# Substitutions in a minibinder against the antirestriction protein ArdA

The target was ArdA from Bacillota, possibly a single domain of it, and the binder was an 82-residue miniprotein.

Target: MLEIFVTNLSKYNAGELVGKWLSLPMDEEELTAALEEIGGEEQFISDYETSLDLRIGEHEDVFALNEQAQEFEDLEDWEQDIVQAYLEAFGGDLQGALNKYDDCTFYPGMSLIDVAYEIVEDCYDLPEVAQRYFDYDAFARDLGYDGYVEVSNGVICAN

Starting design: SVERRLKAMAERGDPLSREVYELFLAIKDSPDDPERRAELLRRYIEALKALARSPAVRSPSRRRFILGAIHRAKQQLERLEQ

Predicted starting complex, target first:
């Protein structure tokens, strides 16, 4: 889910690219060995690839990122979808999303208008004539102002 | 924190809030029996809908919470019924 390129800083400053792509999560002993192979007193993350809406800083703690990647991979698929939606809607770092996703409601595969129809059906019990004239588009727009965020895989809101 | 919030609502003395909380606990503590769990979920969803329409749910935050609980319960029920 997260790949990072870790670079030897001193070699980089000398004009030599010494580094490795690391696929997180990985075993901590293997991670330690990989970092030792890269070498140098200082290392930094010079590139990354991820399926999530994340920005990875050059000075992020690689072991902390590894723990977060492991926590994400341990989630069930439906929970991973919520974390993805959280990051797309609210931003922040992976740890923040992992700490907060379970306090969110996620409507997988739905648009704001789909959610509007569901909420009206569940809570408003409109007579048929009122349903015919109900402005679902306006209601969906108001949901957007009320914290419902449409993302690529559905709609998410914080509770 | 869903449990804590439902408990707080139930403690206000409203009969619907109390029923919702009791059903939540019954579902949480239910044995590994899909038919029993599905029946409890259906009752929970109906109680939540009634609560959402009631005077006890006035604030936008409380409404979003109850609507979210309804949707989550529907997802749980759908997973049981495949």
């Amino acid at each position: 889910m997260l790949e990072i390129f870790v670079t030897n800083l001193s070699k980089y400053n000398a004009g030599e690219l010494v580094g490795k792509w690391l696929s997180l999560p990985m075993d901590e002993e293997e991670l330690t060995a990989a970092l030792e192979e890269i070498g140098g007193e200082e290392q930094f993350i010079s590139d990354y690839e991820t399926s999530l809406d994340l920005r990875i800083g050059e000075h992020e703690d690689v072991f902390a990122l590894n723990e977060q990647a492991q926590e994400f991979e341990d989630l069930e698929d439906w929970e991973q979808d919520i974390v993805q939606a959280y990051l797309e809607a609210f931003g922040g770092d992976l740890q923040g999303a992992l700490n907060k996703y379970d306090d969110c409601t996620f409507y997988p595969g739905m648009s704001l208008i789909d959610v509007a129809y569901e909420i009206v059906e569940d809570c408003y019990d409109l007579p048929e004539v009122a349903q015919r004239y109900f402005d679902y588009d306006a209601f969906a727009r108001d949901l957007g102002y009320d914290g419902y965020v449409e993302v690529s895989n559905g709609v998410i809101c914080a509770n | 924190s869903v449990e804590r919030r439902l408990k707080a609502m139930a403690e206000r003395g409203d009969p619907l809030s109390r029923e919702v909380y009791e059903l939540f606990l019954a579902i949480k503590d239910s044995p590994d029996d899909p038919e029993r769990r599905a029946e409890l979920l259906r009752r929970y969803i109906e109680a939540l809908k009634a609560l959402a329409r009631s005077p006890a749910v006035r604030s936008p935050s409380r409404r979003r919470f109850i609507l979210g609980a309804i949707h989550r319960a529907k997802q749980q029920l759908e997973r049981l019924e495949q």

The binder docked through helices 3 and 4. On helix 3, Lys49 and Arg53 met target Asp122 and Cys123. On helix 4, Arg64 reached target Asp146 and Tyr148, Leu67 covered Ile119 and Cys123, His71 lay along the Thr105–Tyr107 strand, and Lys74 paired with Glu118 and Asp122.

All structures here were predicted, and every effect reflects a computed interface score rather than an experiment. Each design was built on and compared with the best so far, called the working design.

## K74N and R79L

Binder Lys74 formed salt bridges with target Glu118 and Asp122, while Arg79 grazed Trp78. Predicted binding was sharply reduced, and the pair was dropped. No reliable pose emerged, perhaps because asparagine cannot balance two carboxylates.

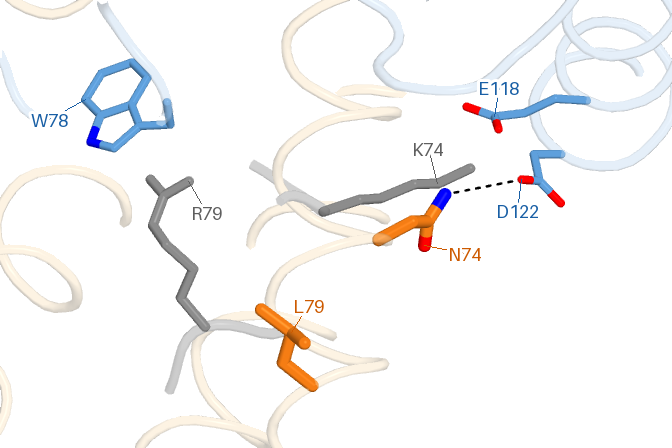
K74N and R79L (old side chains gray, new orange) with target Trp78, Glu118 and Asp122 (blue). Throughout, dashed lines are the polar contacts of just the one model drawn; the text follows the consensus of the predictions, so the two can differ.

## A52V and K74Q

Binder Ala52 brushed target Cys123, and Lys74 bridged the two acids. This design was far inferior by the score and was discarded. Its placement was uncertain. Glutamine is longer than asparagine but also uncharged, again suggesting that the charge mattered.

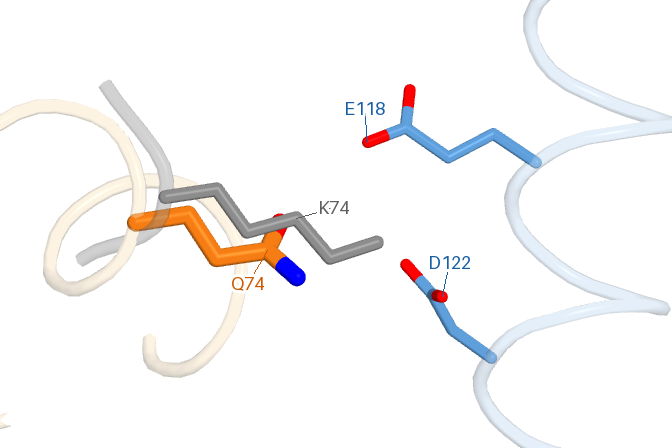
K74Q with target Glu118 and Asp122.

## K49N and R72S

Binder Lys49 lay against target Asp122 in a salt bridge, and Arg72 just reached Cys104. The pair was predicted to be strongly deleterious, leaving the starting design in place. The complex could not be modelled confidently, with the missing salt bridge the likelier cause.

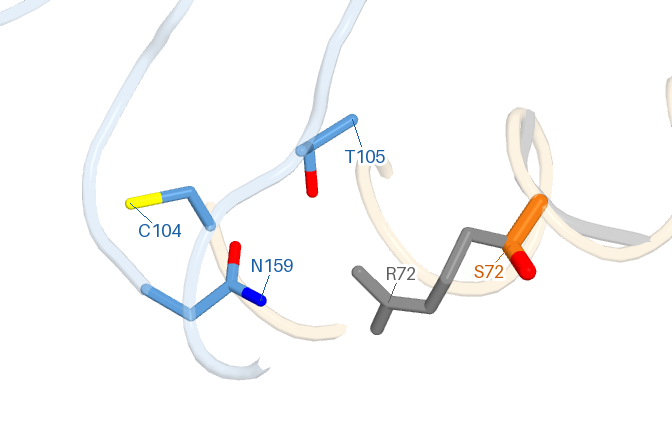
R72S, laid onto the earlier pose, with target Cys104, Thr105 and Asn159.

## P60Q and H71F

Binder Pro60 skimmed target Asp146. His71 rested on Thr105 and Tyr107, hydrogen bonding to Glu118 and the Phe106 backbone. Predicted binding improved, making this the working design.

Phe71 packed against target Tyr107, Pro108, Met110 and Glu118, while Gln60 remained peripheral. Broader nonpolar contact may have outweighed the lost hydrogen bonds and binder Lys49's lost salt bridge, though neither substitution was tested alone.

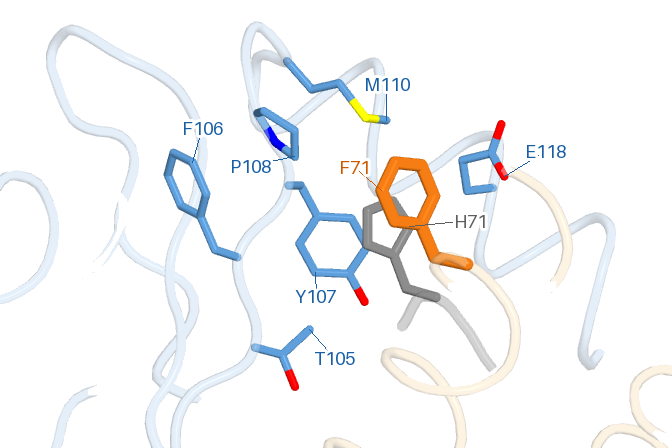
H71F with target Tyr107, Pro108, Met110 and Glu118.

## Q60R and K74N

Binder Gln60 hardly contacted target Asp146, whereas Lys74 held Glu118 and Asp122. The design was predicted to bind worse and was set aside. Arg60 gained a salt bridge to Asp146, but Asn74 kept only a hydrogen bond to Asp122. One new ion pair apparently could not replace two.

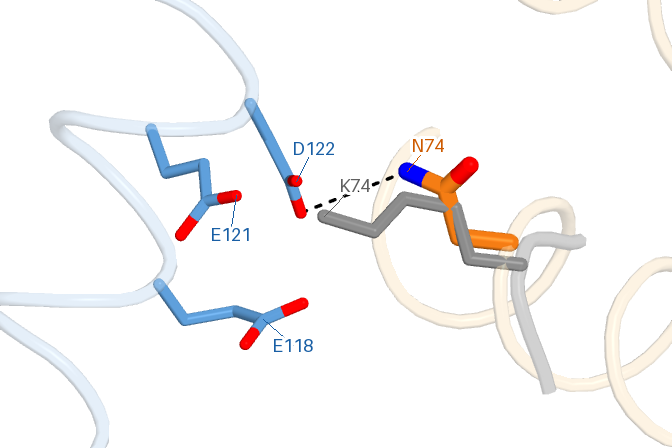
K74N with target Glu118, Glu121 and Asp122.

## S61H and F71L

Binder Ser61 hydrogen bonded to the target Asn159 backbone, and Phe71 covered the patch around Tyr107. Predicted binding fell steeply, so neither substitution was kept. Without a dependable pose, the cause remained unclear.

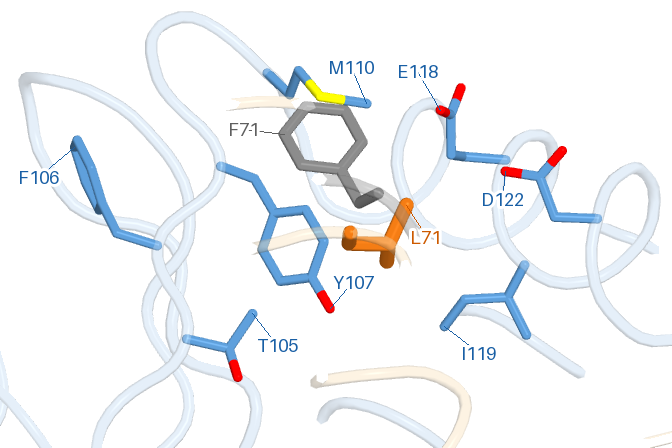
F71L with target Tyr107, Met110 and Glu118.

## L67A and R72E

Binder Leu67 sat on target Ile119 and Cys123, and Arg72 had no consistent partner. The result was far superior by the score and became the working design.

Ala67 retained Ile119, and Glu72 only grazed Cys104. Binder Ala52 and Arg53 now packed against target Cys123, and Arg53 gained a hydrogen bond to the Glu121 backbone. Trimming the leucine may have let helix 3 settle closer, although Glu72's share was unknown.

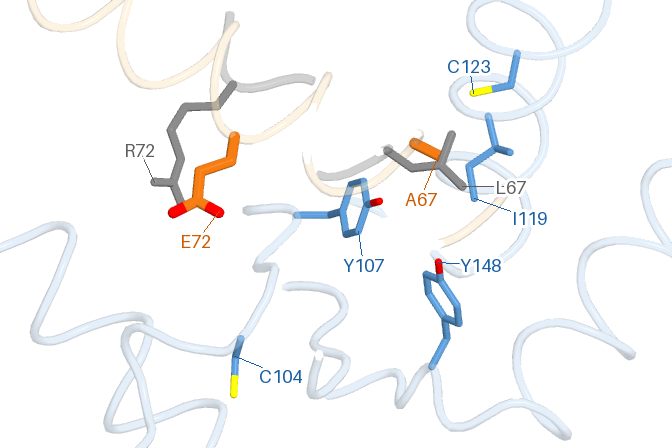
L67A and R72E with target Cys104, Ile119 and Cys123.

## K49E and R53K

Binder Lys49 now lightly touched target Asp122. Arg53 hydrogen bonded to the Glu121 and Asp122 backbones and lay against Cys123 and Asp125. The design was predicted to bind much worse and was rejected. It had no trustworthy pose, plausibly because Asp122 repelled the new glutamate.

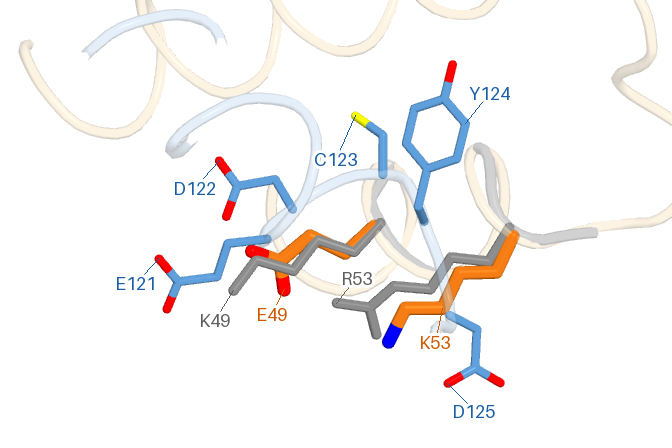
K49E and R53K, laid onto the earlier pose, with target Glu121 through Asp125.

## Q60M and F71L

Binder Gln60 hydrogen bonded to target Tyr124, while Phe71 spanned Tyr107, Pro108, Met110 and Glu118. These substitutions were predicted to be deleterious and were dropped. Met60 found Phe139, but Leu71 kept only Tyr107. Leucine perhaps offered neither the ring's coverage nor a compensating side-chain hydrogen bond.

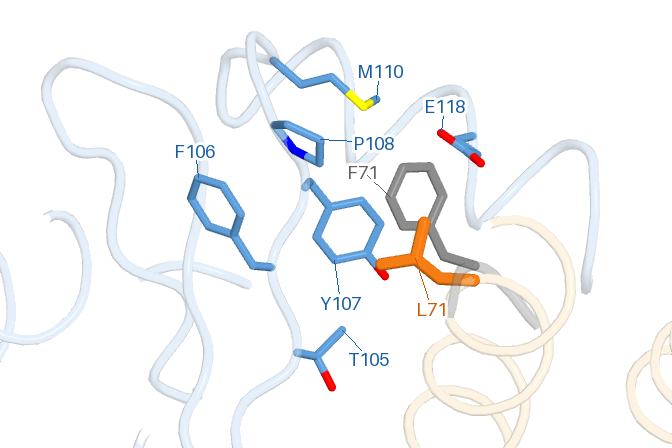
F71L with target Tyr107, Pro108, Met110 and Glu118.

## R53K and E72Q

Binder Arg53 engaged the target's Glu121–Asp125 stretch, and Glu72 skimmed Cys104. Predicted binding was essentially unchanged, so the working design stayed. Lys53 packed along Cys123, Tyr124 and Asp125, and Gln72 hydrogen bonded to the Cys104 backbone. Lysine's apparent acceptability pointed to K49E as the earlier problem.

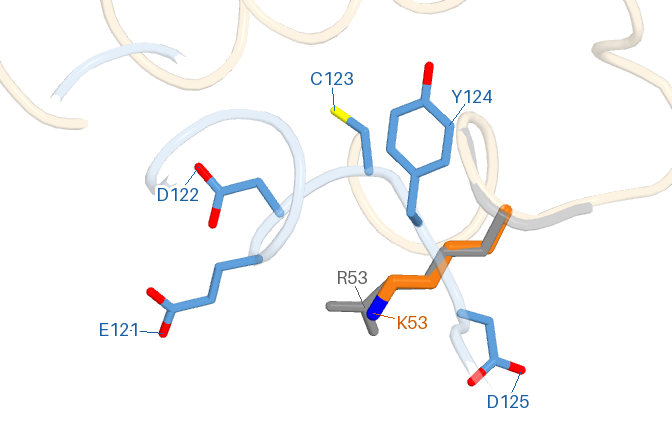
R53K with target Glu121 through Asp125.

## R53Y, F71R and K74L

Binder Arg53 held the target backbone at Glu121 and Asp122, Phe71 covered Tyr107, and Lys74 paired with Glu118 and Asp122. The trio was predicted to be severely deleterious and was abandoned. No convincing pose remained, and with three contact points altered, no single cause stood out.

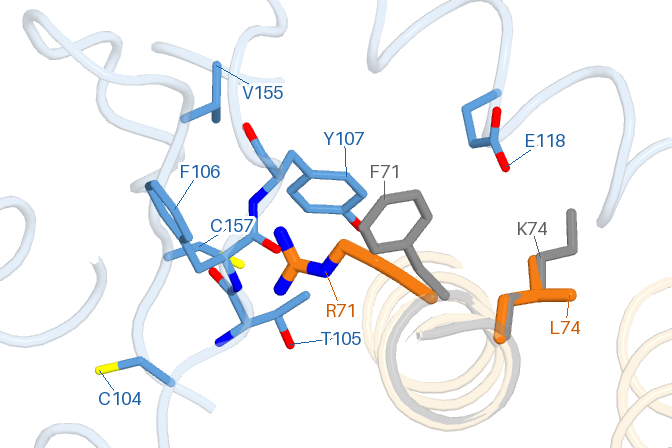
F71R and K74L, laid onto the earlier pose, with target Phe106, Tyr107 and Glu118.

## Q60F and R63I

Binder Gln60 hydrogen bonded to target Tyr124, and Arg63 leaned on Cys123 and Tyr124. The pair was predicted to be neutral and was not adopted. Phe60 packed against Phe139 and Asp146, while Ile63 preserved both contacts, suggesting that position 63 contributed mainly through its aliphatic part.

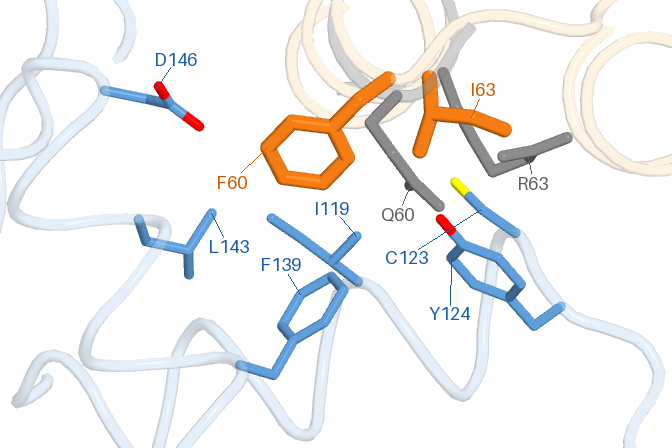
Q60F and R63I with target Cys123, Tyr124, Phe139 and Asp146.

## R53H, R63I and R79L

Binder Arg53 and Arg63 both touched target Cys123, Arg53 also bonded to the nearby backbone, and Arg79 rested on Trp78. This design was inferior by the score and went no further. His53 hydrogen bonded to the Asp125 backbone instead of Glu121 and Asp122, and Leu79 lost Trp78. Since R63I had seemed tolerable, those two were likelier causes.

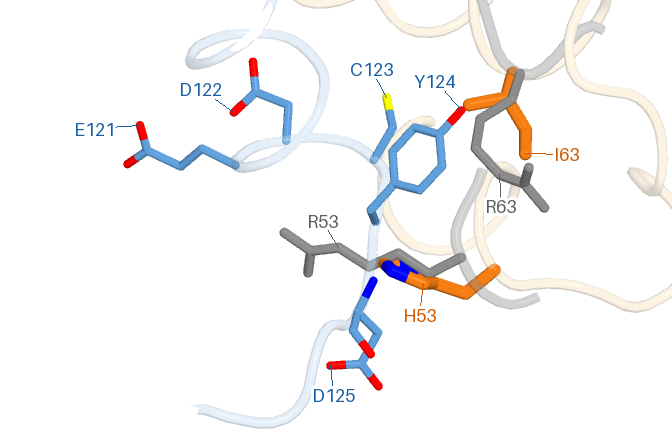
R53H and R63I with target Glu121 through Asp125.

## G68A and E72K

Binder Gly68 brushed target Thr105 and Tyr107, as Glu72 did Cys104. Predicted binding stayed about level, and the working design was retained. Ala68 packed against Thr105, and Lys72 hydrogen bonded to the Asp102 and Cys104 backbones. The added contacts did not explain the flat result.

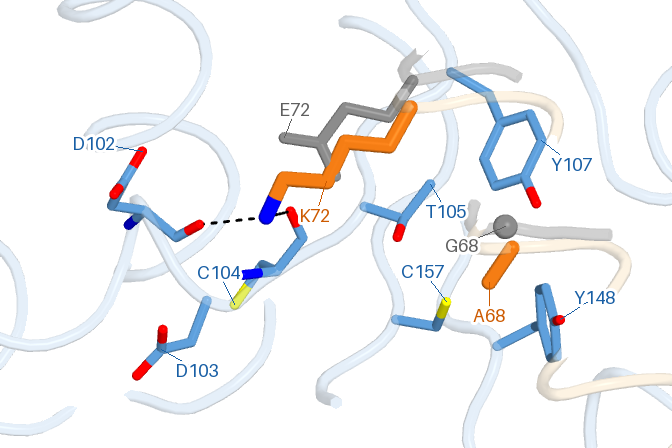
G68A and E72K with target Asp102, Cys104 and Thr105.

## R53K, R64L and F71N

Binder Arg53 lay along target Glu121–Asp125, Arg64 touched Leu143 and paired with Asp146, and Phe71 covered the Tyr107 patch. The combination was predicted to be beneficial and became the working design.

Lys53 kept the Glu121 backbone bond and packed from Asp122 through Asp125. Leu64 contacted Ile119, Leu143 and Asp146, while binder Gln60 gained a hydrogen bond to Asp146. Asn71 touched Tyr107 and, like binder Gln75, hydrogen bonded to the Phe106 backbone. Hydrophobic packing at 64 and polar pairing with the strand probably helped, but their effects were not separated.

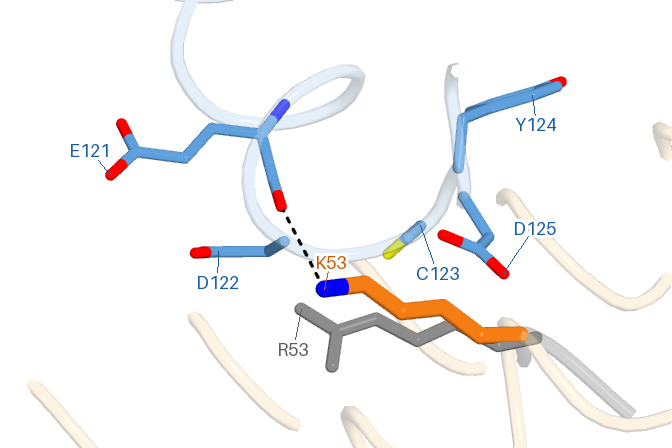
R53K with target Glu121 through Asp125.

## L64F and R79A

Binder Leu64 nestled among target Ile119, Leu143 and Asp146, and Arg79 lay on Trp78. Predicted binding was reduced, so both were discarded. Phe64 additionally reached Phe139 and Tyr148, but Ala79 lost Trp78. Either the ring crowded its site or the loss of arginine against tryptophan, potentially a cation–π contact, was costly.

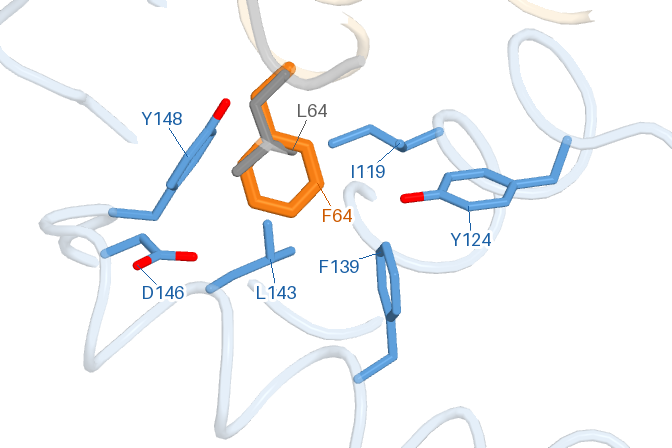
L64F with target Ile119, Phe139, Leu143, Asp146 and Tyr148.

## A52M, K53W and N71F

Binder Ala52 touched target Cys123, Lys53 ran along Glu121–Asp125, and Asn71 bonded to the Phe106 backbone. The design was predicted to bind far worse and was not kept. Phe71 regained Pro108 and Glu118, and Met52 and Trp53 reached Tyr124, but the Glu121 bond and binder Lys49's salt bridge disappeared. Phe71 had served earlier, so bulk on helix 3 was the likelier cause.

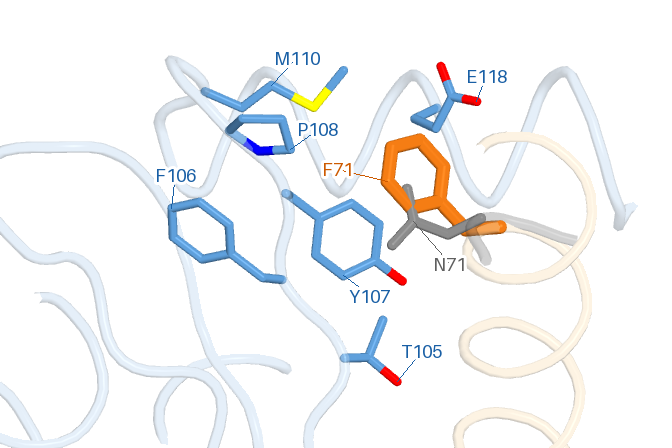
N71F with target Phe106, Tyr107, Pro108 and Glu118.

## The final design and what ArdA wants

The best design came from the R53K, R64L and F71N step. It differed from the start by R53K, P60Q, R64L, L67A, H71N and R72E, and was far superior by the score, with a confidently predicted interface.

Final design: SVERRLKAMAERGDPLSREVYELFLAIKDSPDDPERRAELLRRYIEALKALAKSPAVRSQSRRLFIAGAINEAKQQLERLEQ

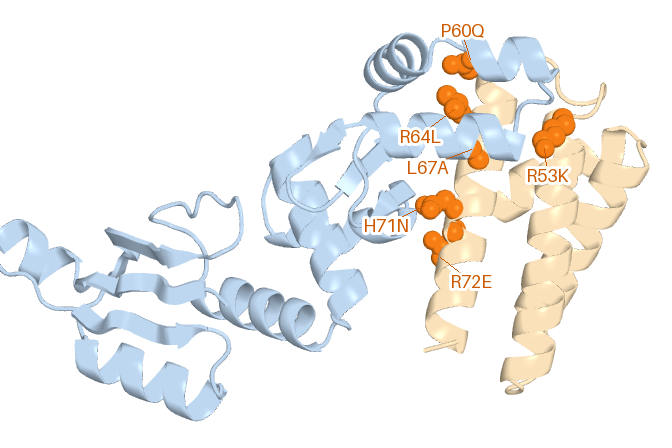
The final complex, with the target pale blue, the binder pale orange and changed side chains as orange spheres.

Substitutions always came in groups, so these preferences are inferences. The predictions favored binder Lys74 against target Glu118 and Asp122, Lys49 beside Asp122, and lysine or arginine at 53 along Glu121–Asp125. They favored alanine at binder positions 52 and 67, near target Cys123 and Ile119, and leucine at 64 against Ile119 and Leu143. At the target strand, binder position 71 suited asparagine for backbone hydrogen bonding or phenylalanine for broad packing, with Gln75 alongside and Arg79 on target Trp78. Binder positions 60, 63 and 72 appeared more permissive.

The predictions argued against removing the positive charge at 49 or 74, adding bulk at 52, placing rings at 53, using leucine at 71 and shortening Arg79.